Q: A loop proline, flanked by lysine and phenylalanine, marks this site on a response regulator receiver from Pseudoxanthomonas. The binder is a 63-residue minibinder that meets it with two helices.

Target: MSGEARTVRALVVEDEFLLLALLEELLPDLGVEVAVCARSLDGALAAARETARFDIALVDVNLGGEQSYDAVEALLQAGVPTLFITGYGSGSLPPRFASVPVLGKPFGRDDLARAIGTLTAGQAQA

Starting binder: MKVLSKEEKERIKRNQVFKFYLFMRRMERIRKSGGATPEVIEEYERMSAFFKERSKELEELMQ

Modelled complex:
């Protein structure tokens, strides 16, 4: 088949416009494309029903005062590798998410790269 | 209402994203150097609130 570079497609769930735009600037250098975005819990839940459109998910814990836990549960149940993005000084996640990797704000390019690497390392990606 | 061209709006967006990146990078470096004092945390919260407001304004501008 074609030898095209394999870009990992991401769902990004994030309500803050600047952070979403920053991720869109940083992720391509890491081999990741923002293929789907959602700005709310309801949008994230809808995206979790259409998992053919993406390979991984990056999900902010806080979506304008709502927590994203139900959407992440749905993504995990669908077998989607998922990364939480958390605020500075945030407490622990509920224990049911103990195995979900976490990227804490503030983060730089190296932290993002490391989190993406961890997220994709468990994949048999060809 | 829509006084700015699309190109001008894109330039404003790129500038704000770059400023936001620099803020995030600076705070990440401070955190990693063991500088997460109460004063640093307060600065991060203040600047985060500033960028949250800029994010709302920018989103409205781009719509």
């Amino acid at each position: 088949m074609s030898g095209e570079a394999r870009t990992v497609r991401a769902l990004v769930v994030e309500d803050e416009f600047l952070l979403l735009a920053l991720l869109e600037e940083l992720l391509p250098d890491l081999g990741v494309e923002v293929a789907v975005c959602a700005r709310s819990l309801d949008g994230a839940l809808a995206a979790a029903r259409e998992t053919a459109r993406f390979d991984i998910a990056l999900v902010d814990v806080n979506l304008g005062g709502e927590q994203s836990y139900d959407a992440v549960e749905a993504l995990l149940q669908a077998g989607v590798p998922t990364l939480f993005i958390t605020g500075y000084g945030s407490g622990s996640l509920p224990p049911r998410f103990a195995s979900v990797p976490v990227l804490g704000k503030p983060f730089g390019r190296d932290d993002l790269a490391r989190a993406i690497g961890t997220l994709t390392a468990g994949q048999a990606q060809a | 209402m829509k006084v700015l061209s699309k190109e001008e709006k894109e330039r404003i967006k790129r500038n704000q994203v770059f400023k936001f990146y620099l803020f995030m990078r600076r705070m990440e470096r401070i955190r990693k150097s063991g500088g997460a004092t109460p004063e640093v945390i307060e600065e991060y919260e203040r600047m985060s609130a500033f960028f949250k407001e800029r994010s709302k304004e920018l989103e409205e501008l781009m719509q």

How should I read the results?

A: The structures and effects are computed predictions, plausible but unconfirmed by measurement. Each mutant is built on the running best and compared with it. Mutated residues are always the binder's, and the partners they touch are the target's.

Q: Binder Arg25 has no steady contact, while Glu28 lies against target Pro106, Phe107 and Gly108, near Asp111. Does binding get worse or better with Arg25→Asp and Glu28→Ser?

A: Far better, most likely, and this becomes the running best. Ser28 hydrogen-bonds to Asp111, Asp25 grazes Phe107 and Gly108, and binder Tyr21 reaches Arg109. Relieving repulsion with Asp111 plausibly helps, though neither mutation is isolated.

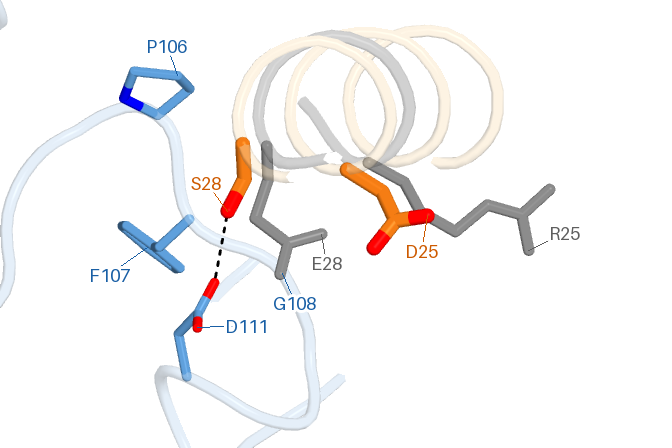
Glu28→Ser and Arg25→Asp beside target Pro106, Phe107, Gly108 and Asp111, with old side chains gray, new ones orange and target residues blue. Only one of the repeated predictions is pictured each time, with dashes for its possible hydrogen bonds; the description keeps to bonds found in a majority of the models.

Q: Lys13 brushes target Ala21, Met24 covers Lys105, Pro106 and Phe107, and Lys32 pairs with Asp111. Do Lys13→Asn, Met24→Ile and Lys32→Arg weaken or strengthen the grip?

A: They are predicted to weaken it greatly, and no reliable bound arrangement emerges. Branched isoleucine may fit the target loop less well than flexible methionine.

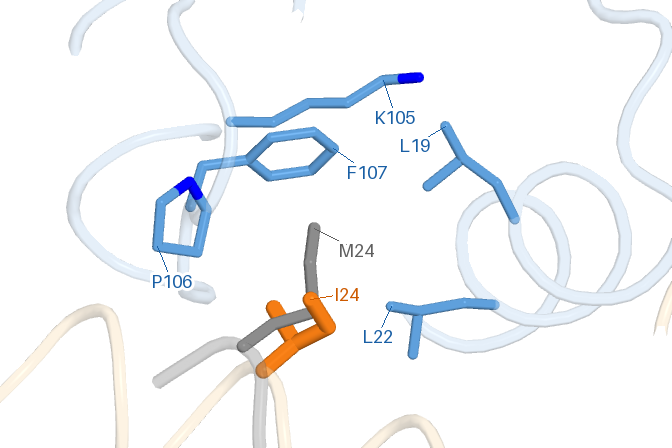
Met24→Ile among target Leu22, Lys105, Pro106 and Phe107.

Q: Lys32 also sits near target Arg114, and Ala36 skims Tyr88. Is the mutant with Lys32→Glu and Ala36→Ser going to bind worse?

A: No, about equally in the prediction, so neither is kept. Ser36 still skims Tyr88. Glu32 forms a salt bridge with Arg114 but faces Asp111, apparently exchanging one attraction and repulsion for another.

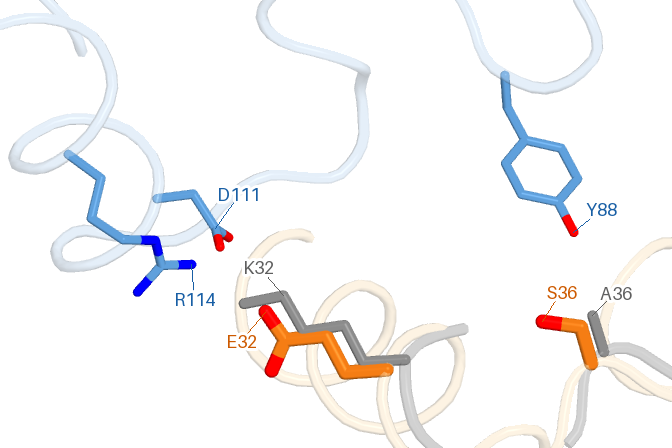
Lys32→Glu and Ala36→Ser with target Tyr88, Asp111 and Arg114.

Q: Tyr21 touches target Leu22, Gly108 and Arg109, Tyr44 touches Tyr88 and Pro106, and Glu59 meets Phe17 and pairs with Arg39. Should Tyr21→Ser, Tyr44→Lys and Glu59→Tyr keep, gain or lose binding?

A: They are likely to lose binding. Ser21 retains only Leu22 and Lys44 only Pro106, while Tyr59 hydrogen-bonds to Arg39. The lost packing probably outweighs that bond.

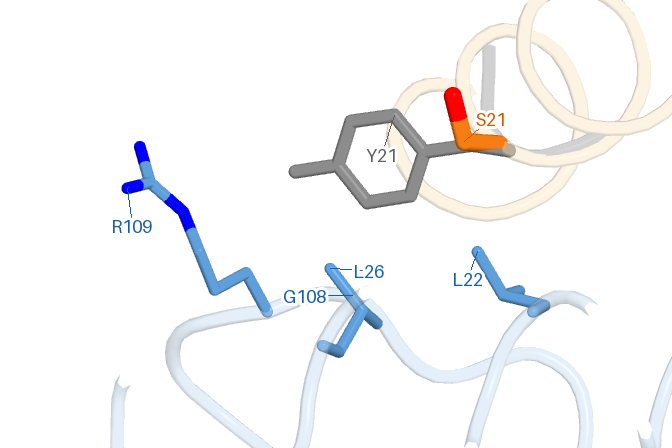
Tyr21→Ser near target Leu22, Gly108 and Arg109.

Q: Lys32 pairs with target Asp111, Phe51 rests on Leu18, and Leu58 on Phe17. Is binding worse or better with Lys32→Met, Phe51→Thr and Leu58→Ile?

A: Much worse, most likely. Ile58 keeps Phe17, but the salt bridge goes and Thr51 scarcely reaches Leu18. Since position 32 tolerates charge reversal, uncovering Leu18 seems the likelier cause.

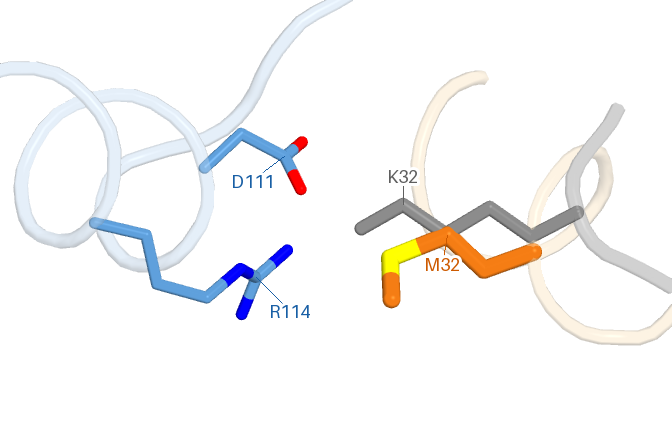
Lys32→Met beside target Asp111 and Arg114.

Q: Phe20 nestles among target Leu18, Leu19 and Leu22, Tyr44 spans Tyr88 and Pro106, and Glu59 meets Phe17 and Arg39. Do Phe20→Gln, Tyr44→Asn and Glu59→Asp loosen or tighten the grip?

A: They loosen the modelled grip sharply. Asn44 and Asp59 keep those partners, but Gln20 holds only Leu18. A polar amide presumably suits the leucine patch poorly.

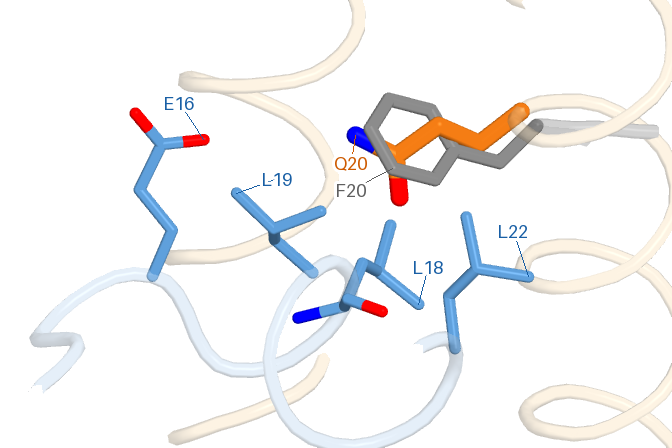
Phe20→Gln facing target Leu18, Leu19 and Leu22.

Q: Met1 and Lys6 make no steady contact, and Tyr21 touches target Leu22, Gly108 and Arg109. Will the mutant with Met1→Ser, Lys6→Arg and Tyr21→Ile bind worse?

A: No, it is predicted to bind better, and all three enter the running best. Ile21 lies against Leu22, Glu25 and Leu26, suggesting that an aliphatic side chain suits this target helix. Ser1 and Arg6 stay off the interface, though they could contribute indirectly.

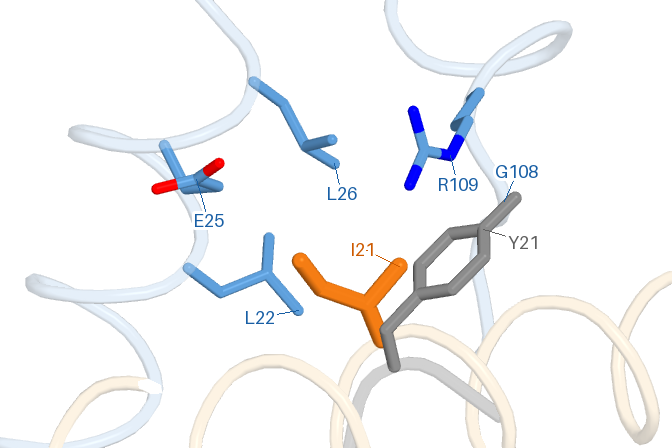
Tyr21→Ile with target Leu22, Glu25, Leu26 and Arg109.

Q: Asp25 rests on target Gly108, Tyr44 on Tyr88 and Pro106, and Leu58 on Phe17. Is binding expected to hold, rise or fall with Asp25→Leu, Tyr44→Phe and Leu58→Phe?

A: It is likely to fall steeply. Phe44 adds Lys105, but Leu25 only grazes the loop. Phe58 keeps Phe17 while binder Glu59 and Met62 lose it, perhaps crowded out by the ring.

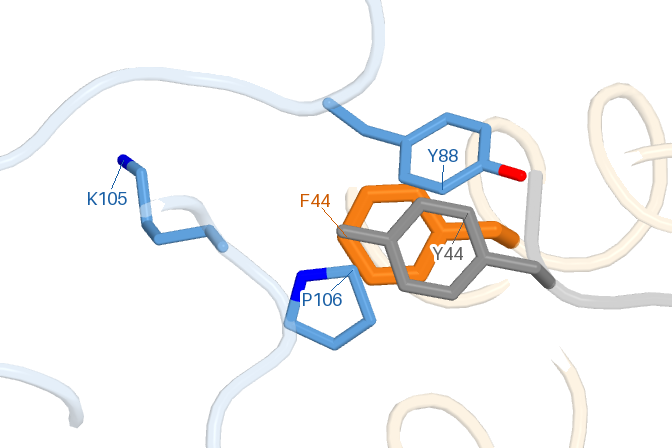
Tyr44→Phe beside target Tyr88, Lys105 and Pro106.

Q: Arg14 brushes target Glu25, and Phe20 occupies the leucine patch. Does binding get worse or better with Arg14→Tyr and Phe20→Trp?

A: Far worse, most likely. Tyr14 settles against Glu25, but Trp20 loses Leu19. The larger ring may not seat properly among the leucines.

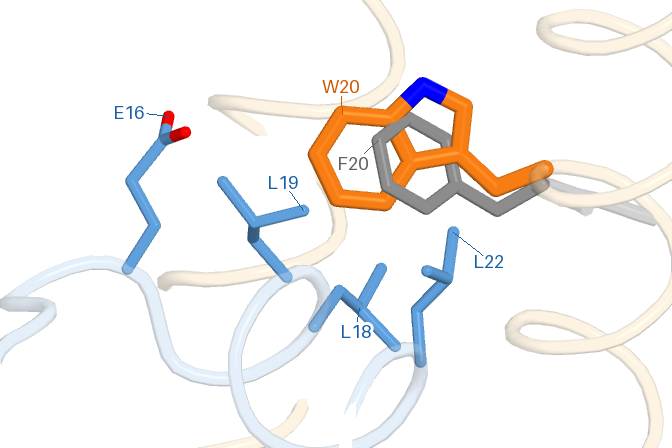
Phe20→Trp among target Leu18, Leu19 and Leu22.

Q: Ile21 meets target Leu22, Glu25 and Leu26, Asp25 meets Gly108, and Met27 meets Pro106. Do Ile21→Val, Asp25→Tyr and Met27→Leu weaken or strengthen the hold?

A: They are expected to weaken it greatly. Leu27 keeps Pro106, but Val21 reaches only Leu22, Tyr25 skims the loop, and binder Ser28 loses its bond to Asp111. These losses probably add up.

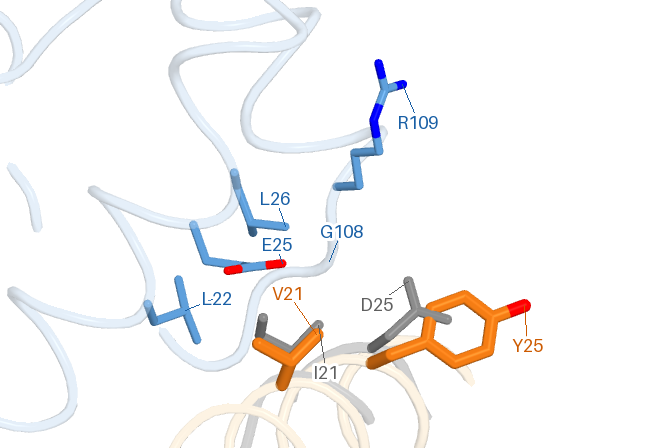
Ile21→Val and Asp25→Tyr near target Leu22, Glu25, Leu26 and Gly108.

Q: Met27 touches target Pro106, Arg31 touches Tyr88, and Glu59 meets Phe17 and Arg39. Is the mutant with Met27→Phe, Arg31→Lys and Glu59→Tyr going to bind worse?

A: No, better by prediction, and it becomes the running best. Phe27 lies on Pro106, Lys31 spans Tyr88 and Pro106, and Tyr59 leans on Phe17 and Arg39. Aromatic rings often pack well against proline and arginine, which may explain the shared gain.

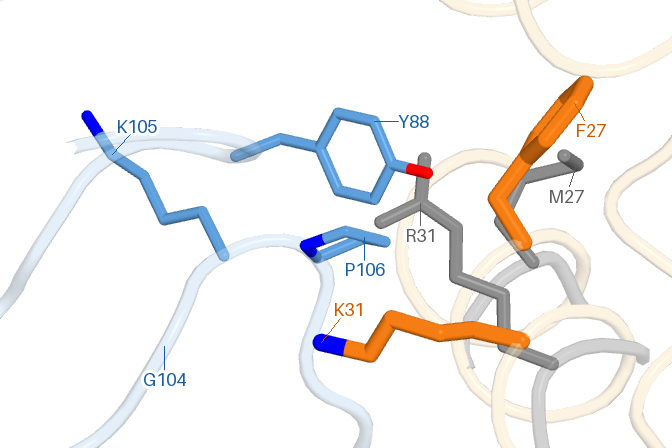
Arg31→Lys and Met27→Phe around target Tyr88 and Pro106.

Q: With Phe27 on target Pro106 and Phe51 on Leu18, should Phe27→Val and Phe51→Ile keep, gain or lose binding?

A: They are likely to lose a great deal, leaving the binder's placement uncertain. The smaller, branched side chains may leave gaps at both patches.

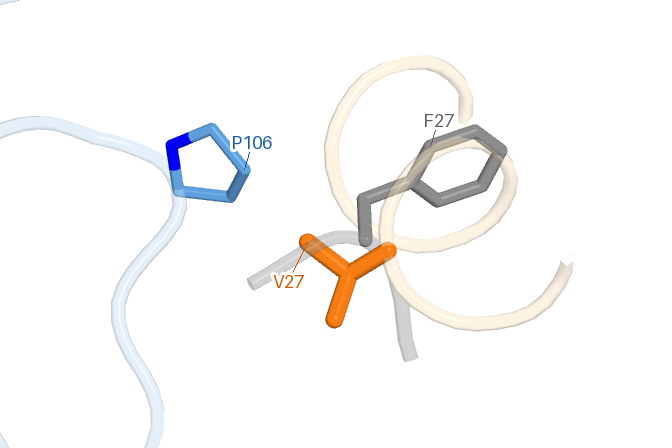
Phe27→Val beside target Pro106.

Q: Met24 bridges target Leu22 and the Pro106 loop, while Ser28 touches Phe107 and bonds to Asp111. Is binding worse or better with Met24→Val and Ser28→Lys?

A: Much worse, most likely, with no dependable complex to inspect. Valine may be too short to bridge, and lysine too long despite its complementary charge.

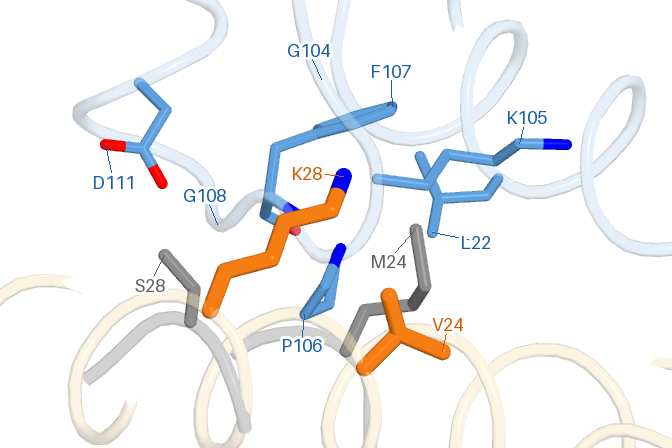
Ser28→Lys and Met24→Val, overlaid on the earlier design's pose, near target Leu22, Pro106, Phe107 and Asp111.

Q: Phe27 and Ser28 face that same loop, and Ser55 hydrogen-bonds to the backbone of target Phe17 and Leu18. Do Phe27→Trp, Ser28→Phe and Ser55→Thr weaken or strengthen the grip?

A: They weaken the predicted grip severely. The binder finds no convincing position, so crowding by the larger side chains is only an inference.

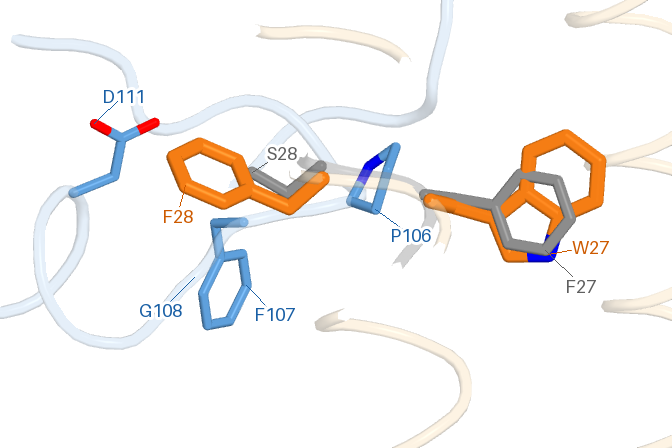
Ser28→Phe and Phe27→Trp with target Pro106, Phe107 and Asp111.

Q: Lys13 lies along target Phe17, and Arg54 along Leu18. Will the mutant with Lys13→Phe and Arg54→Tyr bind worse?

A: Yes, worse, as modelled. Phe13 adds Ala21, while Tyr54 hardly reaches Leu18. The contacts do not clearly explain the decline.

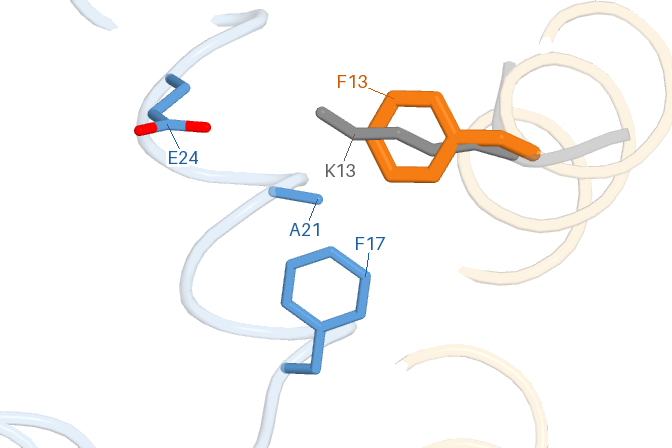
Lys13→Phe near target Phe17, Ala21 and Glu24.

Q: Phe27 and Tyr44 share target Pro106, and Ser28 bonds to Asp111. Is binding expected to hold, rise or fall with Phe27→Leu, Ser28→Trp and Tyr44→Leu?

A: It is likely to fall sharply, and no trustworthy arrangement appears. Tryptophan may overfill position 28 while the proline loses its aromatic neighbours.

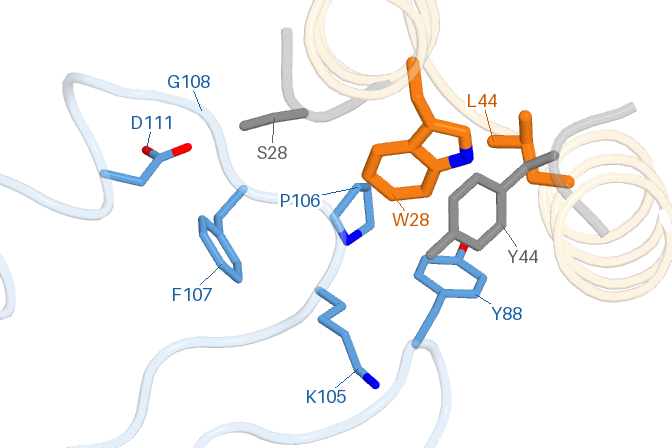
Ser28→Trp and Tyr44→Leu, overlaid on the earlier design's pose, beside target Tyr88, Pro106 and Asp111.

Q: Arg14 now has no steady partner, and Phe51 covers target Leu18. Does binding get worse or better with Arg14→Tyr and Phe51→Trp?

A: Most likely neither, so the running best stands. Tyr14 brushes Glu25 and Trp51 still covers Leu18, suggesting room for a larger ring there.

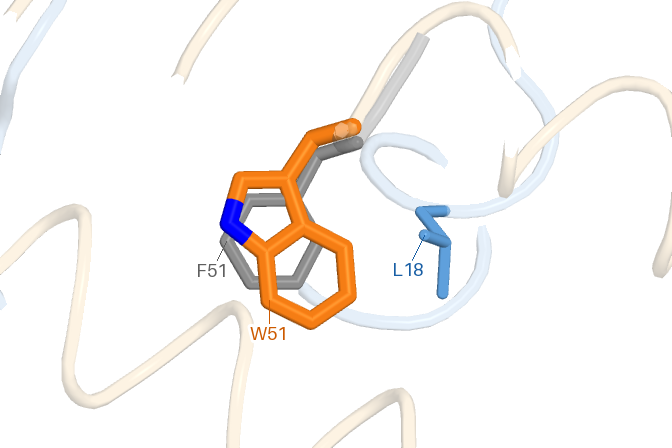
Phe51→Trp beside target Leu18.

Q: Phe27 rests on target Pro106, and Ser28 meets Phe107 and Asp111. Do Phe27→Leu and Ser28→Leu loosen or tighten the grip?

A: They are predicted to loosen it greatly. Both leucines touch Pro106, but the Asp111 hydrogen bond disappears, and binder Ile21 loses Glu25 and Leu26. Bulk at position 28 may shift the binder's helix.

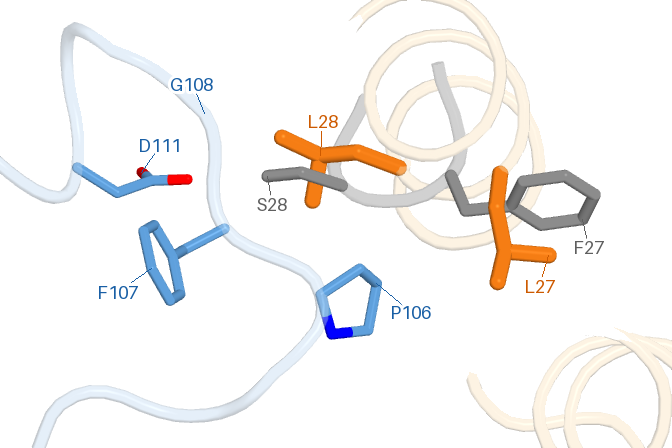
Ser28→Leu and Phe27→Leu near target Pro106, Phe107 and Asp111.

Q: Which design comes out best overall?

A: The one carrying Met1→Ser, Lys6→Arg, Tyr21→Ile, Arg25→Asp, Met27→Phe, Glu28→Ser, Arg31→Lys and Glu59→Tyr. It is predicted to bind far better than the start, with a confidently modelled interface.

Final binder: SKVLSREEKERIKRNQVFKFILFMDRFSRIKKSGGATPEVIEEYERMSAFFKERSKELYELMQ

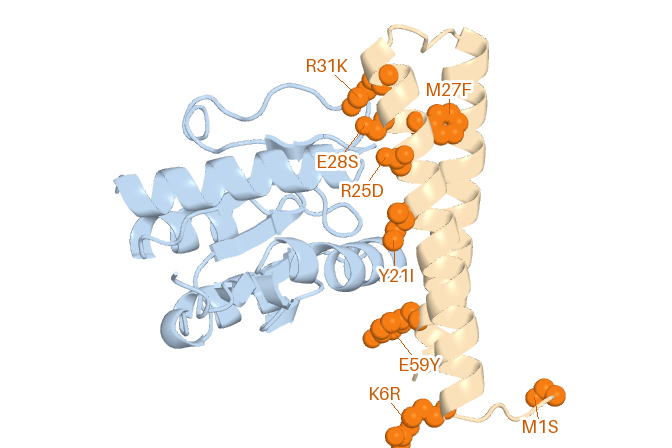
The whole final complex, with the target pale blue, the binder pale orange and side chains that differ from the start as orange spheres.

Q: What does this target want from a binder?

A: The predictions favor close hydrophobic packing on two patches, although grouped mutations leave individual preferences tentative. Along the target helix from Phe17 to Leu26, they favor binder Phe20, Ile21 and an aromatic ring at position 51, with Ser55 bonding to the backbone and Leu58 and Tyr59 covering Phe17.

Around target Pro106 and Tyr88, they favor flexible Met24, aromatic Phe27 and Tyr44, and the long side chain of Lys31. Nearby, binder Asp25 sits against Gly108 and small, polar Ser28 bonds to Asp111, while position 32 accepts either lysine or glutamate.

On the binder, they discourage bulk at 28, large hydrophobic residues at 25, β-branching at 24, a polar or oversized residue at 20, and small replacements at 21, 27, 44 and 51.